# A nanobody against an Acidobacteriota alpha/beta hydrolase

An aspartate in a surface loop anchors this site on the target, an alpha/beta hydrolase from an Acidobacteriota bacterium, with an arginine on a second loop nearby. Nothing here is measured: all structures and binding effects are computed predictions.

Target sequence: MEQKVLLLHGMGRTRGSLRNAARRLEALGWHTRRVGYPSLTRPIERLAEHVAEKIRGETARLHFVTHSLGGLVLRRLLHSHRPVNLGRVVMLAPPNRGSRLARRLSRVGRVVPAVRQLALSEEELARLLGPIDFELLVVAGTRGVGPLRWLDTTASDGIVTVDETFAGRFGDTFVVRRGHTFIMNSPEVLARIDQFLREGSG

Starting nanobody: EVQLQASGGGLVQPGGSLRLSCAASGISISTVNLSWYRQAPGKQREVVATIVRSGYKAYQDSVEGRFTISRDMAKNTVYLQMNSLKPEDTAVYFCNARLLRRRARDYWGQGTQVTVSS

Predicted complex (target, then binder):
């Protein structure tokens, strides 16, 4: 069966932010495709529609590797436009429960639509994104170098806390001492991604 | 023991309809994702339709609009209604239940033959 790994970038990023991760996965034998979306201008449901249109007609088994916001865009996509031949999903530093940083930013000023949605209650966000009904690995970082380090001592990658990455009781979790922006470039993260995409949690 | 019993296959003319059924025992269909697969001679097994635990339905492009997956919780049964059948739909059809935990588990039914021929 033909398989592809689709990579979804985070907030304010482009397909280029995942170029090294894609190259490393290709060296391990994966066919990869980086899919971009206009993260700064649209709410999550519109971003999911955008990605769904870009992947229309894909016949391969589709695995996903997502970074940050990309994980939530994927959850919405799978809730409303699920590929029939969905493979395994890896989410790198996803704000699955929303973001306390986004909640703080929303109180002090205007934010882009998707950031505003990260400030929703966990209940409201879960209704937007839908349930976890796919094989999932969450990778969370604990070496913060972003603004969250100055505002909060909770374990985090500097932008998203470990607790914020959890999707409840579903999926497996891998915690690493890496920051948010470049978590996907770590050799240990890439090795865990490869192992999970080939074998699942076991 | 989990068992999936598929039925409803047969011979039908092009443009005709069939309804496949898959009765489950040993597991509640409310706890799994349910799929129909098919395997034509000389081809690999492919997924044609899925209904996830939440009720969302997904279809292979070649069958969308013609096939409908559904389930009946009271009968613990999943169905595939196949309309406007074409010769290329000829295959052995299999039902699958996937239990999603930390490690996914698949349960398979026996196949039922669908033949679309004049």
């Amino acid at each position: 069966m033909e398989q592809k790994v689709l990579l979804l970038h985070g907030m304010g990023r482009t397909r280029g932010s995942l170029r090294n991760a894609a190259r490393r996965l290709e060296a391990l034998g994966w066919h990869t495709r980086r899919v971009g979306y206009p993260s700064l201008t649209r709410p999550i449901e519109r971003l999911a529609e955008h990605v769904a249109e870009k992947i229309r007609g894909e016949t391969a088994r589709l695995h996903f590797v997502t970074h940050s916001l990309g994980g939530l865009v994927l959850r919405r996509l799978l809730h409303s436009h699920r590929p029939v031949n969905l493979g395994r999903v890896v989410m790198l530093a996803p704000p699955n429960r929303g973001s306390r940083l986004a909640r703080r930013l929303s109180r002090v000023g205007r934010v882009v639509p998707a950031v505003r949605q990260l400030a929703l209650s966990e209940e409201e966000l879960a209704r937007l994104l839908g349930p976890i009904d796919f094989e999932l690995l969450v990778v969370a970082g604990t070496r913060g170098v972003g603004p969250l380090r100055w505002l909060d001592t909770t374990a985090s990658d500097g932008i998203v806390t470990v607790d914020e990455t959890f999707a409840g009781r579903f999926g497996d979790t891998f915690v690493v001492r890496r920051g948010h922006t470049f978590i996907m470039n770590s050799p240990e993260v890439l090795a865990r991604i490869d192992q999970f995409l080939r074998e699942g949690s076991g | 023991e989990v068992q999936l019993q598929a039925s409803g296959g047969g011979l039908v003319q092009p443009g005709g309809s069939l309804r496949l059924s898959c009765a489950a025992s040993g597991i509640s269909i409310s706890t799994v994702n349910l799929s129909w697969y098919r395997q034509a001679p000389g081809k690999q097994r492919e997924v044609v339709a899925t209904i996830v635990r939440s009720g969302y339905k997904a279809y292979q492009d070649s069958v969308e609009g013609r096939f409908t997956i559904s389930r009946d919780m009271a009968k613990n049964t999943v169905y595939l209604q196949m309309n406007s059948l074409k010769p290329e739909d000829t295959a052995v059809y299999f039902c699958n239940a996937r239990l999603l935990r930390r490690r996914a588990r698949d349960y398979w039914g026996q196949g039922t033959q669908v033949t679309v021929s004049s």

Numbering runs sequentially along each chain rather than by an antibody scheme. The aspartate is target Asp133 and the arginine is target Arg82. Mutations are always in the nanobody, and each variant is compared with the template, the best design so far.

## 1. R101K

Q: Does R101K raise, lower or preserve predicted binding?

A: It roughly preserves it. Neither arginine nor lysine at this CDR3 position keeps a lasting hold on the target, so the swap probably has little to disturb. The template stays.

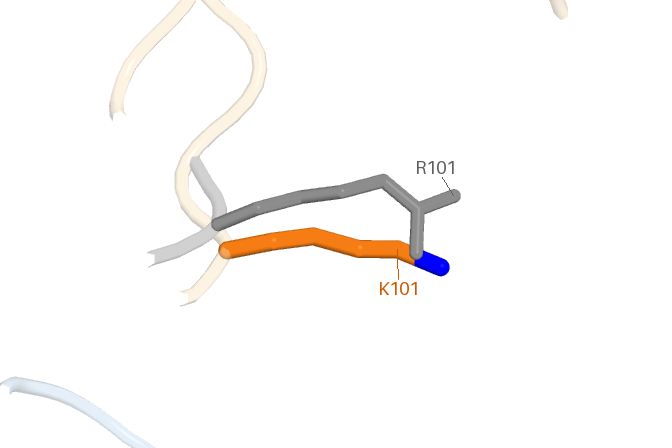
R101K, with the old side chain gray and the new one orange; target residues, blue in other close-ups, are too distant to be drawn. Each close-up shows one of several predicted models, with close polar atoms joined by dashes; only those that persist from model to model count as bonds in the text.

## 2. Y56D

Q: Is the Y56D variant a predicted improvement over the template?

A: No, it is a large step backward. In CDR2, Tyr56 lies against target Ser80, His81 and Arg82 and hydrogen-bonds to the Ser80 and Arg82 backbone. With aspartate, the complex cannot be modelled reliably. A charged group may be a poor substitute for nonpolar contact here, even beside an arginine.

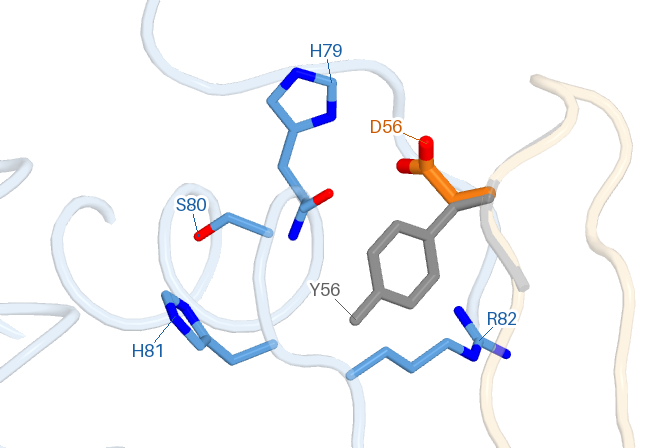
Y56D laid onto the template's pose, with target His79, Ser80, His81 and Arg82.

## 3. R98K and R101K

Q: Would a variant with R98K and R101K be preferred for engaging the target?

A: Yes, it is predicted to bind better and becomes the template. In CDR3, Arg98 forms a salt bridge with target Glu135 but sits near the like charge of target Arg61. Lys98 keeps the bridge, rests against Glu135 and no longer approaches Arg61. Lys101 only grazes target Arg169 and Gly171. Elsewhere, nanobody Arg53 gains contact with target Phe170, and nanobody Ser54 hydrogen-bonds to Asp133. Since R101K alone is neutral, R98K is the likelier cause, perhaps through reduced repulsion.

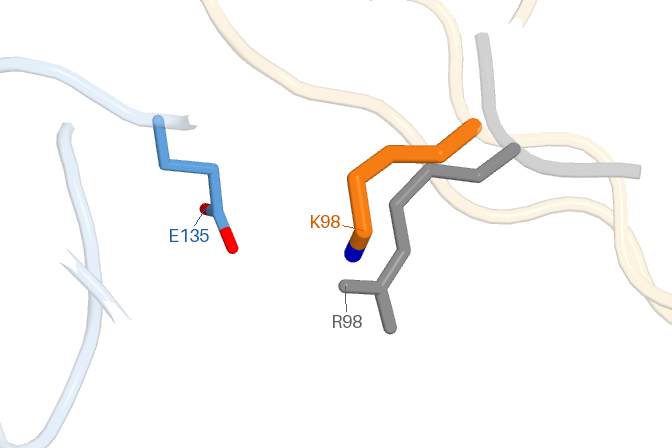
R98K beside target Glu135.

## 4. N33Y

Q: Suppose someone swaps in N33Y. Is that an upgrade for binding?

A: No, it is a steep predicted downgrade. Asn33 in CDR1 hydrogen-bonds to the backbone of target Asp133, whereas the tyrosine variant finds no dependable placement. The ring is probably too large to stand in for the small amide.

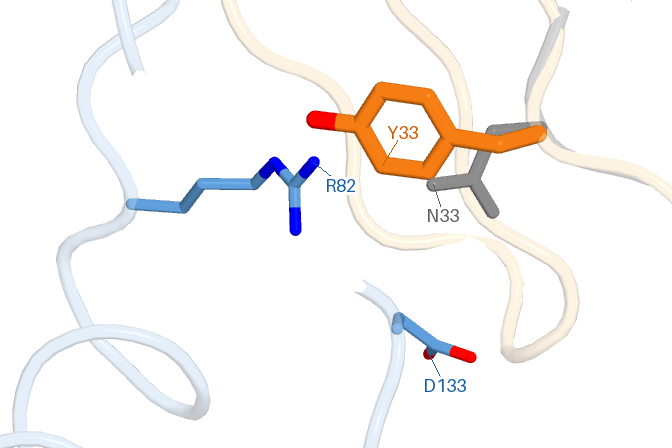
N33Y laid onto the template's pose, with target Arg82 and Asp133.

## 5. A58L

Q: I need a binder at least as good as the template. Does A58L clear that bar?

A: No, it is predicted to fall far short. The methyl group of CDR2 Ala58 rests on target Val84, and with leucine the binding mode becomes uncertain. There may be room for only a small side chain.

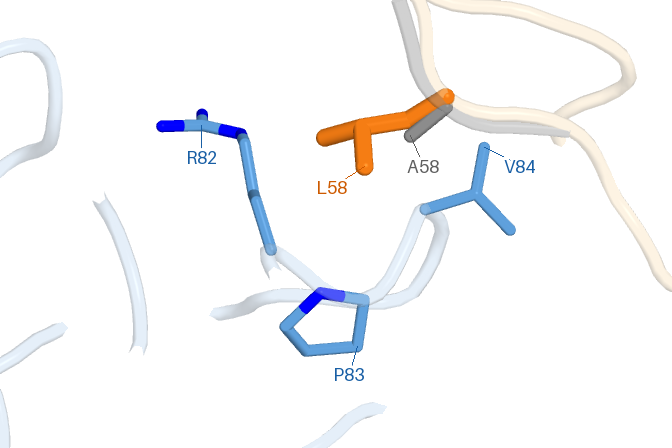
A58L laid onto the template's pose, with target Arg82, Pro83 and Val84.

## 6. V52R

Q: Does V52R raise, lower or preserve predicted binding?

A: It lowers it sharply. Val52 in CDR2 nestles against target Arg82 and Asp133; with arginine, no convincing complex emerges. Although arginine could pair with Asp133, it would probably crowd this spot and repel Arg82.

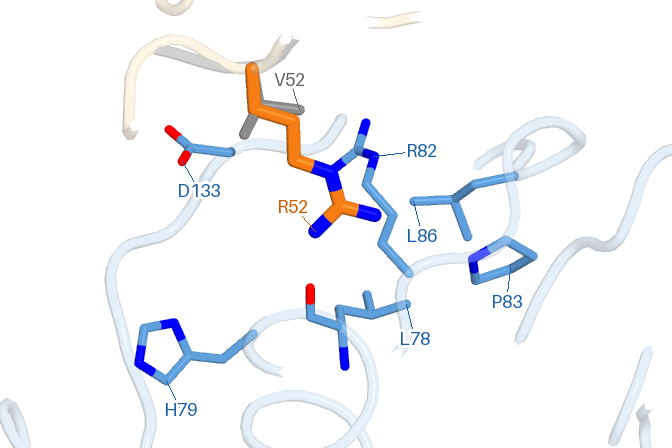
V52R laid onto the template's pose, with target residues including Arg82 and Asp133.

## 7. N33D and A58S

Q: Do N33D and A58S together improve on the template?

A: No, they are a major predicted setback, leaving the pose unresolved. Aspartate cannot donate a hydrogen bond to the target Asp133 backbone as Asn33 can, and brings a like charge. Serine makes Ala58's contact with target Val84 more polar. Either could be responsible.

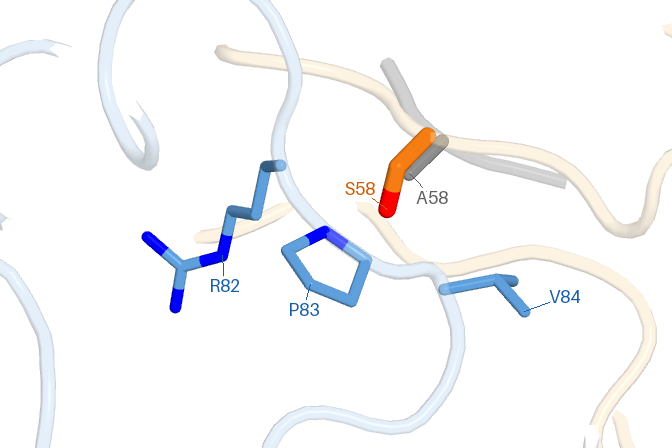
A58S near target Arg82, Pro83 and Val84.

## 8. Y56F

Q: Would the Y56F variant be preferred over the template?

A: No, the template is predicted to bind better. Phe56 still leans on target Arg82 but, lacking the hydroxyl, loses tyrosine's backbone hydrogen bonds. Contact with target Ser80 and His81 also goes. The bulky ring may fit less well once it is untethered.

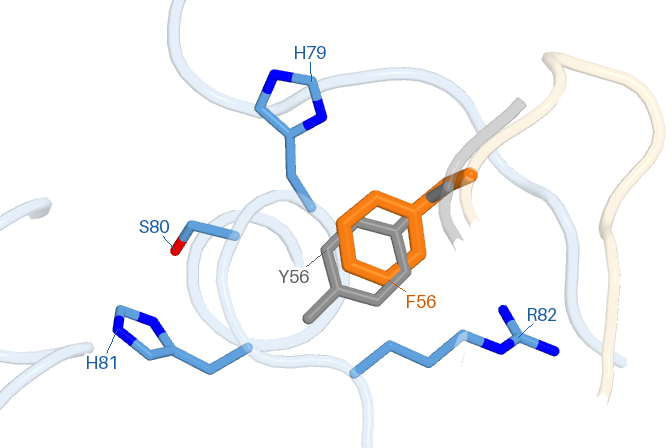
Y56F with target His79, Ser80, His81 and Arg82.

## 9. L100T

Q: Suppose L100T goes in. Would that be an upgrade?

A: No, the prediction is a severe downgrade. Leu100 in CDR3 covers target Asp133, Phe134 and Glu135, while the threonine variant has no trustworthy pose. Shorter and more polar, threonine probably cannot cover that stretch.

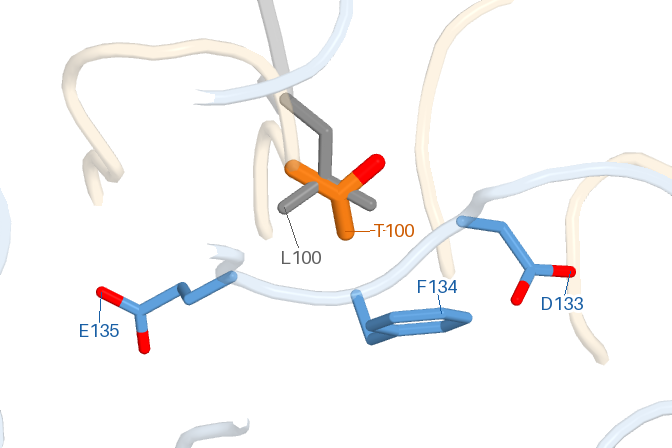
L100T with target Asp133, Phe134 and Glu135.

## 10. K98W and R102F

Q: I need to match the template at least. Does a variant with K98W and R102F manage that?

A: No, its predicted binding is far weaker, with no reliable docking. In CDR3, Lys98 pairs with target Glu135 and Arg102 with target Asp172. Uncharged aromatic rings can form neither salt bridge, a plausible cause, though the two mutations cannot be separated.

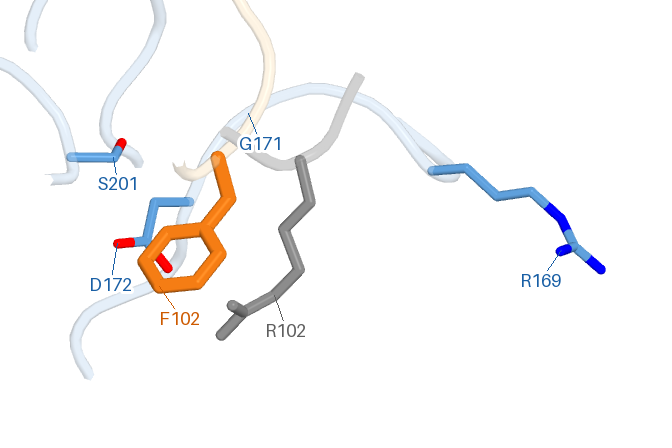
R102F laid onto the template's pose, with target Arg169, Gly171, Asp172 and Ser201.

## 11. Y56E and R102L

Q: Do Y56E and R102L together raise, lower or preserve predicted binding?

A: They lower it greatly, and the pose becomes doubtful. Glutamate puts a charge where Tyr56 meets target Ser80 to Arg82, and leucine removes Arg102's salt bridge to target Asp172. Both may contribute.

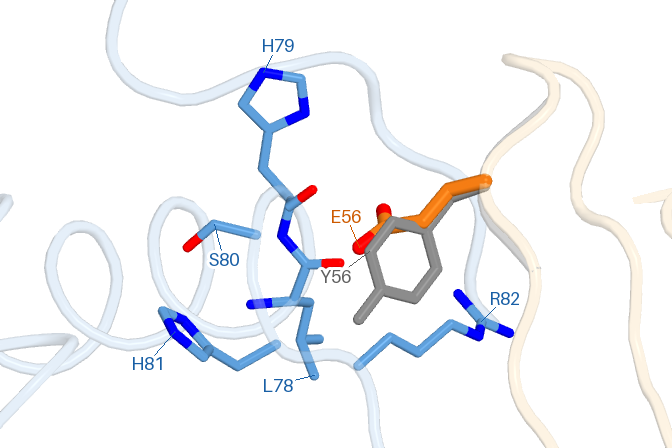
Y56E laid onto the template's pose, with target Leu78 through Arg82.

## 12. R53D

Q: Is the R53D variant an improvement?

A: No, it is predicted to be much worse. Arg53 in CDR2 hydrogen-bonds to the target Ile132 backbone, forms a salt bridge with Asp133 and touches Phe170. Aspartate yields no credible complex, probably because reversing the charge turns attraction to Asp133 into repulsion.

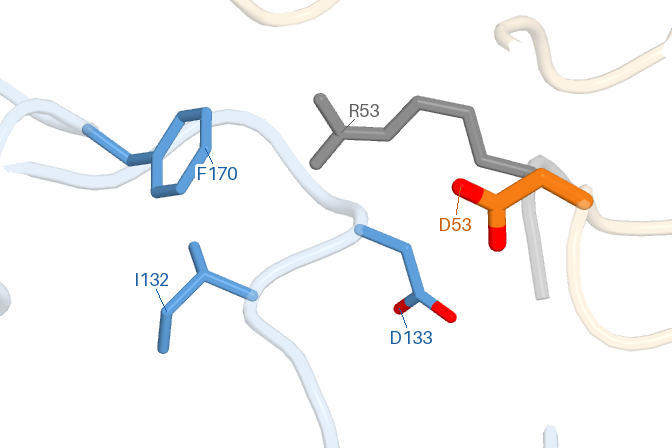
R53D with target Ile132, Asp133 and Phe170.

## 13. T50L

Q: Would T50L be preferred for engaging the target?

A: No, the template is predicted to bind far better. Thr50 in CDR2 only brushes target Val84, while Leu50 reaches target Arg82. The contacts do not explain the loss, but they show that a new contact need not help.

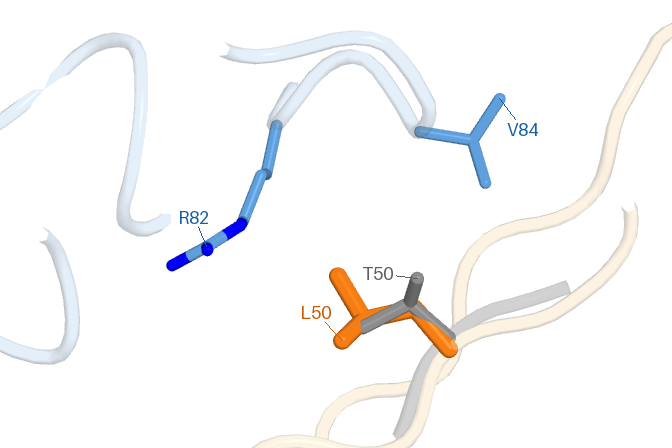
T50L with target Arg82 and Val84.

## 14. V52T

Q: Suppose someone swaps in V52T. Is that an upgrade?

A: Yes, it is a predicted upgrade and the new template. Thr52 sits against target Arg82 and Asp133 just as valine does. Meanwhile nanobody Arg103 gains contact with target Gly202, and nanobody Arg53 leaves target Phe170. These shifts offer no clear explanation, but threonine keeps valine's shape and adds a hydroxyl that may suit its charged neighbours.

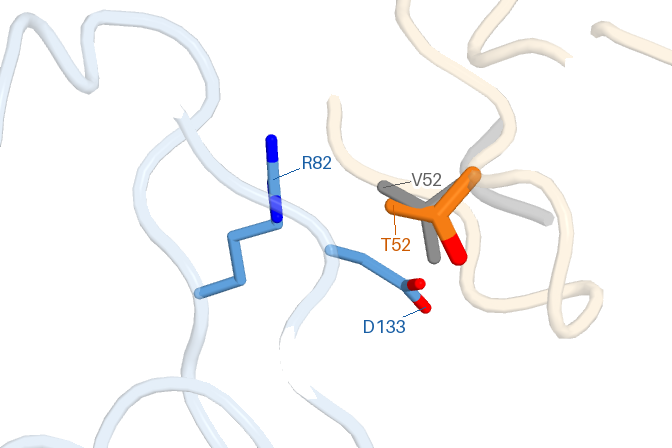
V52T with target Arg82 and Asp133.

## 15. S54D and Y56F

Q: I need a binder no weaker than the template. Do S54D and Y56F deliver one?

A: No, the variant is predicted to fall well short and has no settled pose. In CDR2, Ser54 hydrogen-bonds to target Asp133, which aspartate would likely repel. Phenylalanine cannot make Tyr56's bonds to the target Ser80 and Arg82 backbone. Y56F alone costs less on the earlier template, hinting that S54D adds harm.

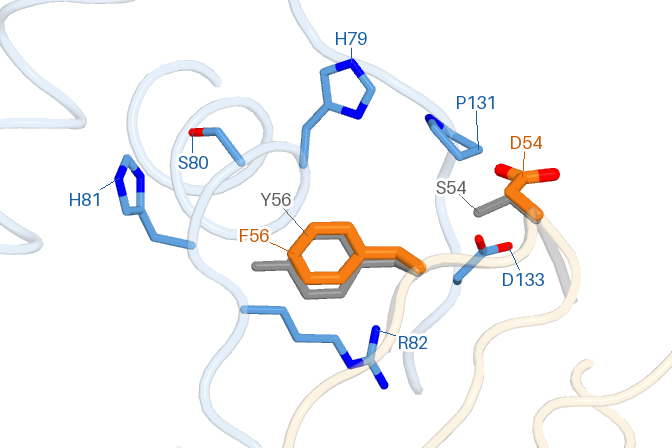
S54D and Y56F laid onto the template's pose, with target residues including Ser80, Arg82 and Asp133.

## 16. Y56L and L100T

Q: Do Y56L and L100T together raise, lower or preserve predicted binding?

A: They lower it drastically, leaving no dependable complex. Leucine replaces Tyr56 against target His79, Ser80 and Arg82, and threonine replaces Leu100 over target Asp133 to Glu135. L100T is already very damaging alone, so this says little about Leu56.

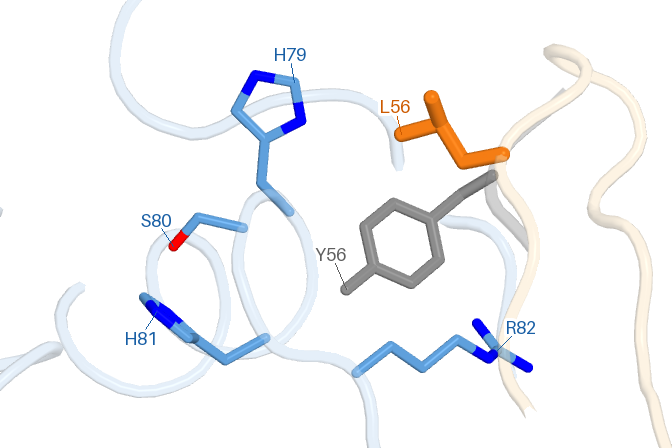
Y56L laid onto the template's pose, with target His79, Ser80, His81 and Arg82.

## 17. Y56V

Q: Is the Y56V variant an improvement over the template?

A: Yes, it is a predicted improvement and becomes the template. Val56 keeps only the contact with target Arg82, giving up His79, Ser80 and tyrosine's backbone hydrogen bonds, which are evidently dispensable here. Nanobody Ala58 now also touches Arg82, while nanobody Arg53 loses its packing against Asp133 but keeps the salt bridge. A compact nonpolar side chain may let CDR2 settle around Arg82 better than phenylalanine does, although the two are tested on different templates.

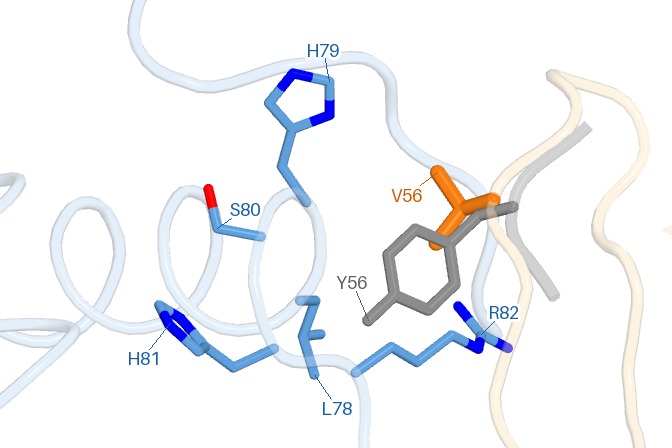
Y56V with target Leu78 through Arg82.

## What this target wants from a binder

The best design carries V52T, Y56V, R98K and R101K. It is predicted to bind far better than the starting nanobody, through a confidently modelled interface.

Final nanobody: EVQLQASGGGLVQPGGSLRLSCAASGISISTVNLSWYRQAPGKQREVVATITRSGVKAYQDSVEGRFTISRDMAKNTVYLQMNSLKPEDTAVYFCNAKLLKRRARDYWGQGTQVTVSS

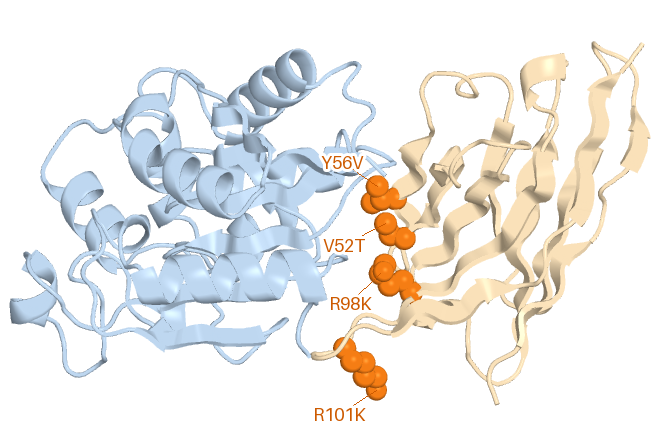
The final complex, with the target pale blue, the nanobody pale orange and the side chains that differ from the start as orange spheres.

Around target Asp133, the predictions favor hydrogen-bond donors and positive charge. Nanobody Asn33 bonds to its backbone, Arg53 supplies a salt bridge, and both Ser54 and, in the final model, Thr52 hydrogen-bond to it. Leu100 adds nonpolar cover from target Asp133 to Glu135.

Against target Arg82 and Val84, they favor compact side chains: Thr52, Val56 and Ala58. In the framework, Val47 meets target Val84 and Asn85, and Gln44 bonds to the target Met1 backbone, though neither position is varied.

In CDR3, they favor Lys98 facing target Glu135 and Arg102 facing target Asp172, although Arg102 is only ever replaced alongside another mutation.

They disfavor added bulk at nanobody positions 33, 50, 52 and 58, and a shorter, polar residue at 100. Every variant that adds an acidic residue, at 33, 53, 54 or 56, also has much weaker predicted binding, though only R53D and Y56D are tested alone.